# Editing a minibinder against a DUF3293 protein

A cysteine on a helix, flanked along that helix by a glutamate, an arginine and a valine, marked the middle of this binding site. The target was a DUF3293 domain-containing protein from Betaproteobacteria, and its partner was an 84-residue minibinder. All the structures and changes in binding described here were computed, and none was measured.

Target sequence: MSRAAMEAAFLATTYRVETPERSFDLRIGVASAGFDEFLCRQAVSLGKPAAAGPAGAAIGWGIVTAYNPGERLSEHQNEIRQRRLRERIAASAGACFAASNLPDADAHWPVEPSYLVLPVDEQRLAALGREFCQLAVVYGETGLAPRLLWL

Starting binder: SKVEKLLQLIINLVFIEAARHARENGGDLSREEREELLKKIGENMKKLYPSLFEELEELGFRVKIKLSFEGKKIKYEVTLEPIN

Predicted starting complex, target first:
């Protein structure tokens, strides 16, 4: 599959995040005020210091999966990988929320479970995605539209 | 306290909204354009985050947001007024 075809598939994917308050349907290139509010609430909950000023309220976040690392795997192999990813995320300070990568109806690609992770900077997110051999991850910051981060 | 957390949340969101508009308006603005931008930011806060304002009103406070320009930067002050 060409890089352009893969990118088009990522851009057509809905990243559905489940939180205790509500679900969010995120799209690459599309900002969401509701999600920005959620991210600001998370920053407050995590004890981000107010002394850093309002700029300290902005946090980086990512959506990452361990499923199908550059190739299709069996469901069992994917489940083992996803469990390892969850353990790696749990070893970090921060928050983790269940998510689902919902491909466009015309894409011949399966729904994949994923995780929203925060706070995370671009470098840490990229390293995590590379550890699980992913082609790309979704990266965002409060107030900005999410973008595709090629690994 | 809940009131302090909600106030901090509104302050953070005002900063984010102001920063977004600053990125989108990279050129010099006339006095009239500045005034319209500040009004738009204030209106957008109420439009985008009405539940936050409602939560504070239920706790007995009305939110006041003052916006002004300091050079090219937007200065803001968020205060709470007791309703009763």
């Amino acid at each position: 599959m060409s890089r352009a075809a893969m990118e088009a598939a990522f851009l057509a994917t809905t990243y559905r995040v489940e939180t205790p308050e509500r679900s969010f349907d995120l799209r690459i290139g599309v900002a969401s005020a509701g999600f920005d509010e959620f991210l600001c609430r998370q920053a407050v909950s995590l004890g981000k210091p107010a002394a850093a000023g309002p700029a300290g309220a902005a946090i980086g976040w990512g959506i990452v999966t361990a499923y199908n690392p550059g190739e299709r795997l069996s469901e069992h192999q994917n489940e083992i990988r996803q469990r390892r990813l969850r353990e790696r995320i749990a070893a970090s300070a921060g928050a983790c929320f269940a998510a689902s990568n919902l491909p466009d109806a015309d894409a011949h690609w399966p729904v994949e479970p994923s995780y929203l992770v925060l706070p995370v900077d671009e470098q840490r997110l990229a390293a995590l995605g590379r550890e699980f051999c992913q082609l790309a991850v979704v990266y965002g910051e409060t107030g900005l539209a999410p973008r595709l981060l090629w690994l | 306290s809940k009131v302090e957390k909600l106030l901090q949340l509104i302050i953070n969101l005002v900063f984010i909204e102001a920063a977004r508009h600053a990125r989108e308006n990279g050129g010099d603005l006339s006095r009239e354009e500045r005034e319209e931008l500040l009004k738009k930011i204030g209106e957008n806060m109420k439009k985008l985050y009405p539940s936050l304002f409602e939560e504070l009103e239920e706790l007995g406070f009305r939110v006041k947001i003052k916006l002004s320009f300091e050079g090219k930067k937007i200065k803001y002050e968020v205060t709470l007024e007791p309703i009763n």

In the starting model, the binder's first helix lay across target E37, C40, R41 and V44 and reached P54, A55, A57 and T142. A second binder patch, running from the end of helix 2 into helix 3, met target A33, E37 and R41.

## 1. Candidate F15→L

The predicted consequence of F15→L for complex formation was no real difference. On binder helix 1, the phenylalanine had rested against target P54 and A55, while leucine touched G53 and P54. A smaller hydrophobic side chain seemed to serve as well as a ring beside this proline. The starting design stayed in place.

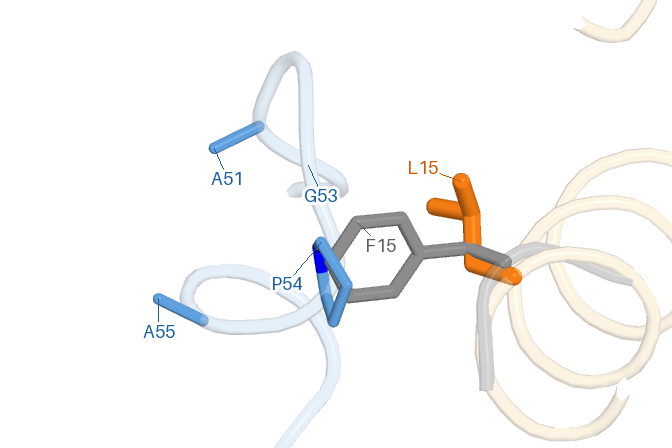
Binder edit F15→L near target G53, P54 and A55, with the old side chain in gray, the new one in orange and target residues in blue. Dashes in these pictures mark polar contacts in a single prediction; only those that persist from model to model count as bonds in the text.

## 2. Candidate S51→R

By prediction, S51→R left the binder holding the target about as tightly as before. The serine, in helix 3, had only grazed target E37. Arginine could in principle pair with that glutamate, but it made no lasting contact with the target. Placing opposite charges near each other did not guarantee a salt bridge, and serine was retained.

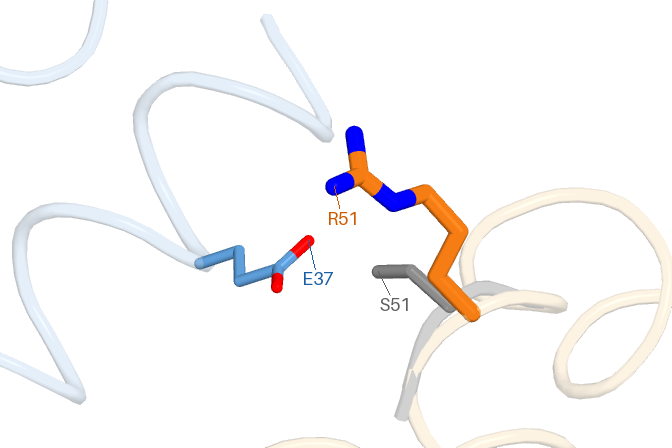
Binder edit S51→R beside target E37.

## 3. Candidate F15→G

All told, the F15→G variant was computed to bind much like the best design so far. Removing the side chain erased this position's contacts with target P54 and A55 at no apparent cost, which suggested that they contributed little. The edit was not kept.

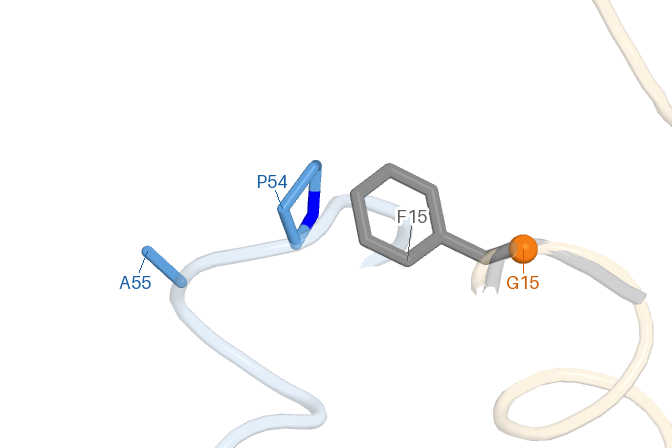
Binder edit F15→G beside target P54 and A55.

## 4. Candidate L52→D

Carrying L52→D, the binder formed a modelled interaction far weaker than that of the best design so far. The leucine in helix 3 had lain against target E37, and the variant could not be placed reliably on the target. A glutamate offers a short hydrocarbon stem for a leucine to cover. Aspartate probably gave up that packing while bringing two negative charges together. Leucine stayed.

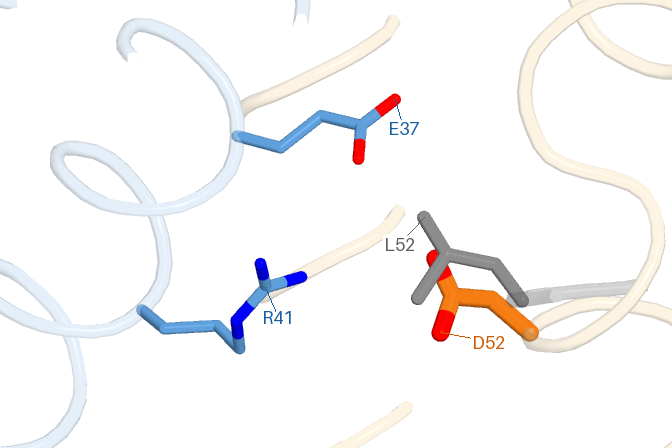
Binder edit L52→D near target E37 and R41.

## 5. Candidate L13→K

For L13→K, the predicted effect on complex formation was a large loss. The leucine had sat in the middle of the interface, reaching from helix 1 to target E37 and C40. With lysine, no dependable binding arrangement emerged. The likely problem was burying a charge, a cost the nearby glutamate apparently could not repay. The edit was dropped.

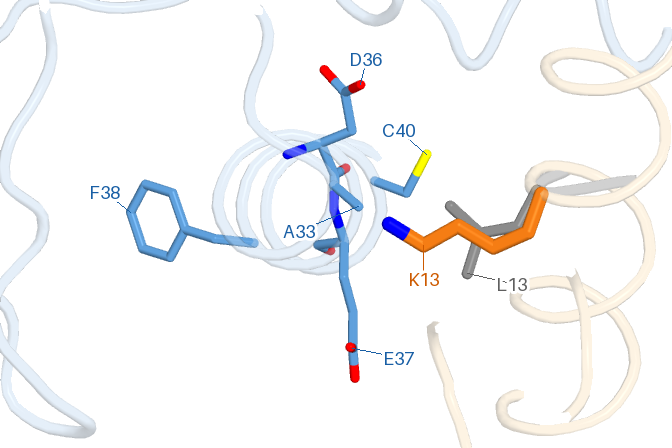
The L13→K variant laid onto the earlier design's pose, near target D36, E37 and C40.

## 6. Candidate Q8→L

Q8→L left the expected grip on the target essentially unchanged. The glutamine on helix 1 had no steady partner, whereas leucine reached target V44. That hydrophobic contact may have been too peripheral to matter, and glutamine was kept.

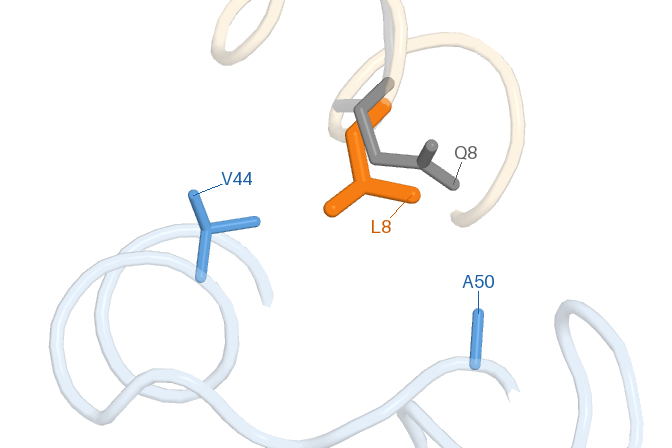
Binder edit Q8→L near target V44 and A50.

## 7. Candidate Y49→I

Overall, the Y49→I variant was predicted to bind far more weakly. From the loop between binder helices 2 and 3, the tyrosine had covered target A33 and E37, and without it the binder's placement became uncertain. Hydrophobic character alone seemed insufficient here, perhaps because a branched isoleucine could not reproduce the flat face of a ring. Tyrosine remained.

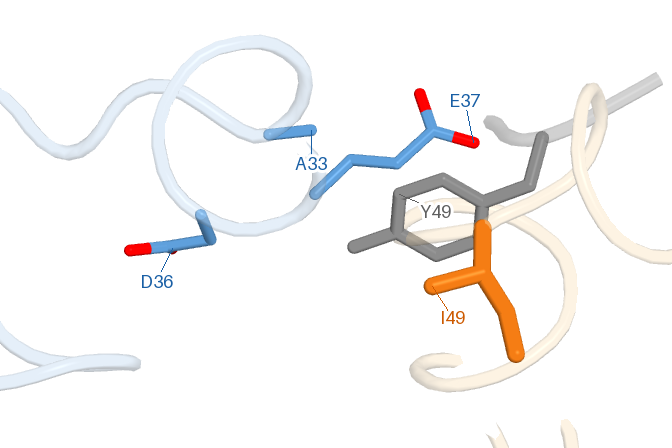
Binder edit Y49→I near target A33, D36 and E37.

## 8. Candidate F15→W

With F15→W, the computed interaction roughly matched that of the best design so far. Tryptophan kept the contact with target P54 but not the one with A55. Leucine, glycine and tryptophan had now all performed like phenylalanine, so this position appeared largely indifferent to size. The edit was not carried forward.

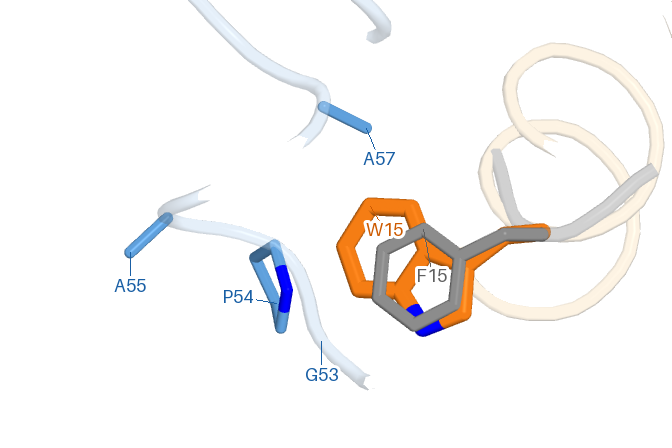
Binder edit F15→W near target G53, P54, A55 and A57.

## 9. Candidate I16→G

The modelled consequence of I16→G was a loss in binding. The isoleucine on helix 1 had leaned on T142 in a target loop, and the glycine variant had no trustworthy docked position. Glycine both removes a packing surface and tends to loosen a helix. Since it had been tolerated next door at binder position 15, the missing side chain seemed the likelier cause. Isoleucine was retained.

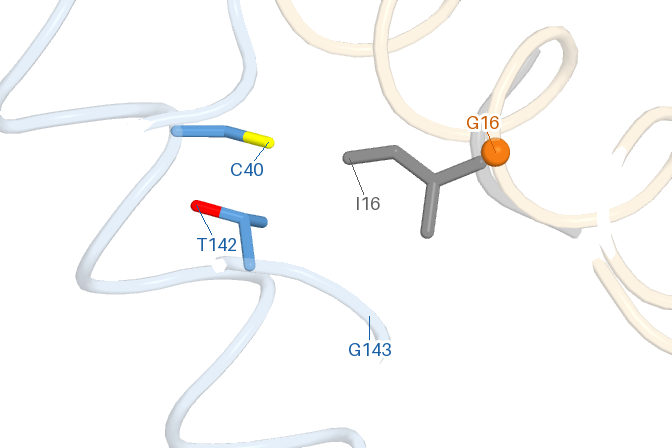
The I16→G variant superimposed on the earlier design's pose, near target C40, T142 and G143.

## 10. Candidate N12→Y

According to the prediction, N12→Y left the binder holding the target more tightly. The asparagine on helix 1 had touched only target A57. Tyrosine kept that contact, added C40, A43, V44 and G56, and formed hydrogen bonds to the backbone of target K48 and G56. Binder Q8 also settled against target V44 and A50.

The ring plausibly filled space that asparagine had left open, with its hydroxyl suited to the backbone groups at the far end. This candidate became the best design so far.

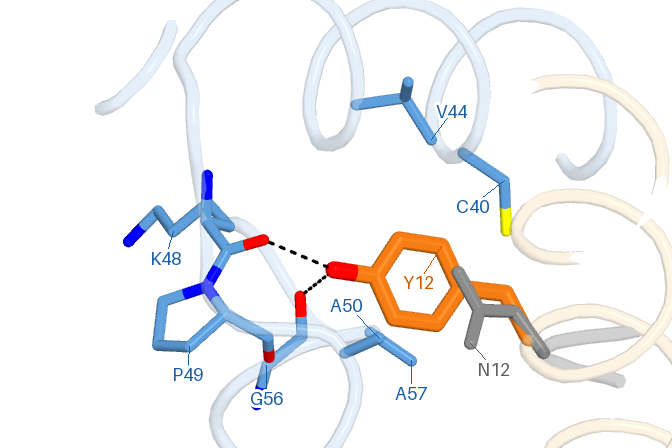
Binder edit N12→Y among target C40, V44, K48, G56 and A57.

## 11. Candidate D28→G

On balance, the D28→G variant was expected to bind no differently from the design carrying Y12. This position lay in a binder loop away from the interface, and neither residue engaged the target. Aspartate stayed.

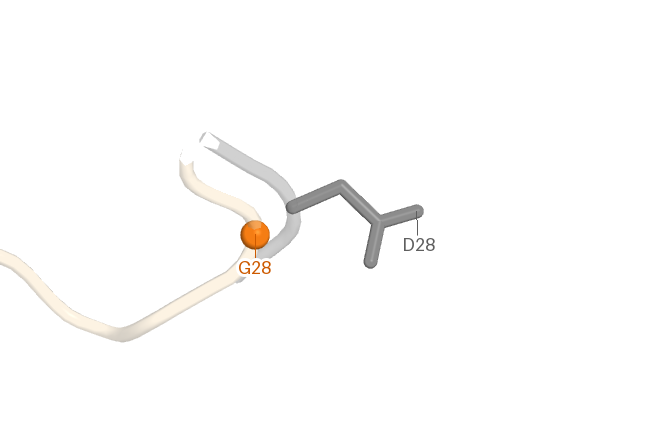
Binder edit D28→G, with no target residue close enough to be drawn.

## 12. Candidate L9→F

Carrying L9→F, the binder had a far weaker predicted interaction than the best design so far. The leucine on helix 1 had nestled against target C40 and R41, and the variant found no convincing fit. There was probably too little room between the two helices for a bulky, rigid ring. The edit was discarded.

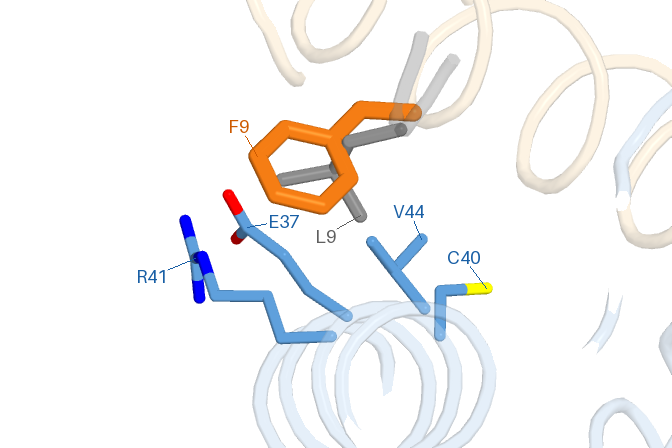
Binder edit L9→F facing target E37, C40, R41 and V44.

## 13. Candidate Y49→E

For Y49→E, the computed result was a large loss in binding. Tyrosine had covered target A33 and E37, while the glutamate variant could not be docked with any certainty. Repulsion from target D36 and E37 may have contributed, but uncharged isoleucine had also fared badly, so loss of the ring was the simpler shared explanation. Tyrosine was kept again.

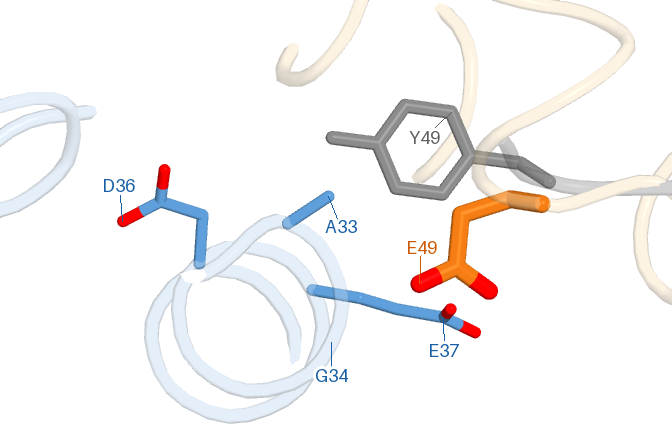
The Y49→E variant laid onto the earlier design's pose, near target A33, D36 and E37.

## 14. Candidate H21→Q

H21→Q left the binder with tighter predicted binding. Neither histidine nor glutamine at this helix 1 position made steady contact with the target, so the contacts did not explain the gain. An effect on the binder's own helix was possible but unproven. Q21 joined Y12 in the best design so far.

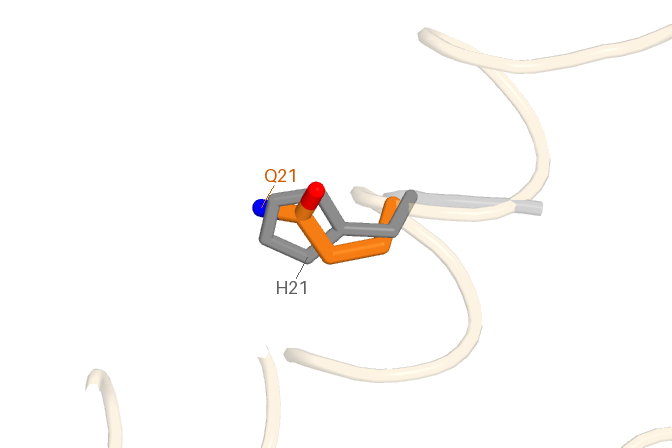
Binder edit H21→Q, with no target residue near enough to appear.

## 15. Candidate L9→V

All told, the L9→V variant was modelled as binding more strongly. Valine preserved leucine's contacts with target C40 and R41 and added V44. Elsewhere, binder L13 reached target D36, binder S51 formed a hydrogen bond to target E37, and binder E55 regained the salt bridge to target R41 seen in the starting model. Contacts from binder I16 to target A57 and from binder R23 to target L144 were lost.

The smaller side chain may have let the binder settle closer to the target helix, which would also fit the poor result with phenylalanine. V9 was carried forward.

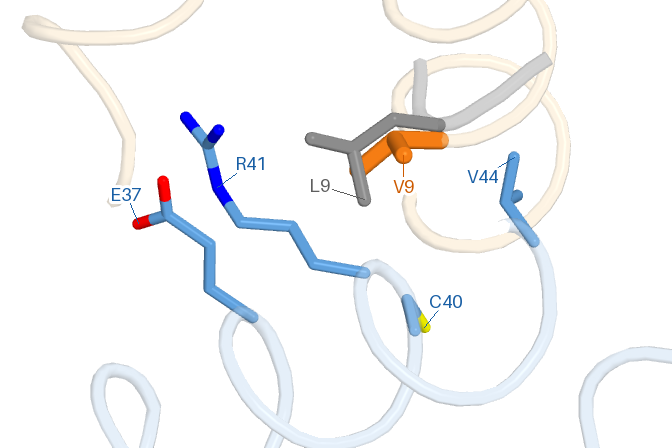
Binder edit L9→V facing target E37, C40, R41 and V44.

## 16. Candidate Y49→H

With Y49→H, the predicted interaction was about equal to that of the best design so far. Histidine covered target A33 and E37 as tyrosine had, and added a hydrogen bond to E37 that brought no evident benefit. Set beside the isoleucine and glutamate results, obtained on earlier designs, this pointed to a flat ring as the feature that mattered. Tyrosine stayed.

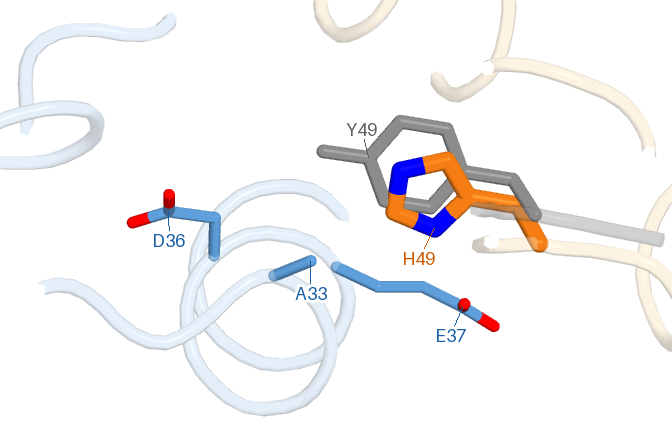
Binder edit Y49→H near target A33, D36 and E37.

## What this target wants from a binder

The best design overall combined L9→V, N12→Y and H21→Q. It was predicted to bind far better than the starting design, with a confidently modelled interface.

Final binder: SKVEKLLQVIIYLVFIEAARQARENGGDLSREEREELLKKIGENMKKLYPSLFEELEELGFRVKIKLSFEGKKIKYEVTLEPIN

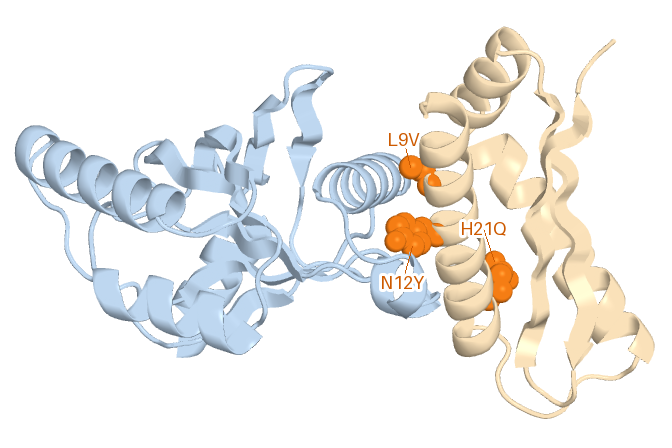
The whole final complex, with the target in pale blue, the binder in pale orange and the side chains from L9→V, N12→Y and H21→Q as orange spheres.

The predictions favored a closely fitted, mostly hydrophobic face on binder helix 1, centred on target C40. That meant a compact valine at binder position 9, leucine at 13, and isoleucine at 16 reaching target T142. Tyrosine at 12 spanned the gap from target C40 to A57. Its packing persisted in the final model while its backbone hydrogen bonds did not, so the packing looked like the more dependable feature.

Around target A33 and E37, they favored a flat ring at binder position 49, either tyrosine or histidine, and leucine at 52. Binder S51 and E55 supplied polar contacts to target E37 and R41, although the worth of those bonds was not isolated. Glutamine was preferred to histidine at binder position 21 for unclear reasons, while positions 8, 15, 28 and 51 tolerated the edits tried.

The changes to avoid, by these predictions, were a bulky ring at binder position 9, lysine at 13, removal of the side chain at 16, loss of the ring at 49, and acidic residues at 49 or 52 facing target E37.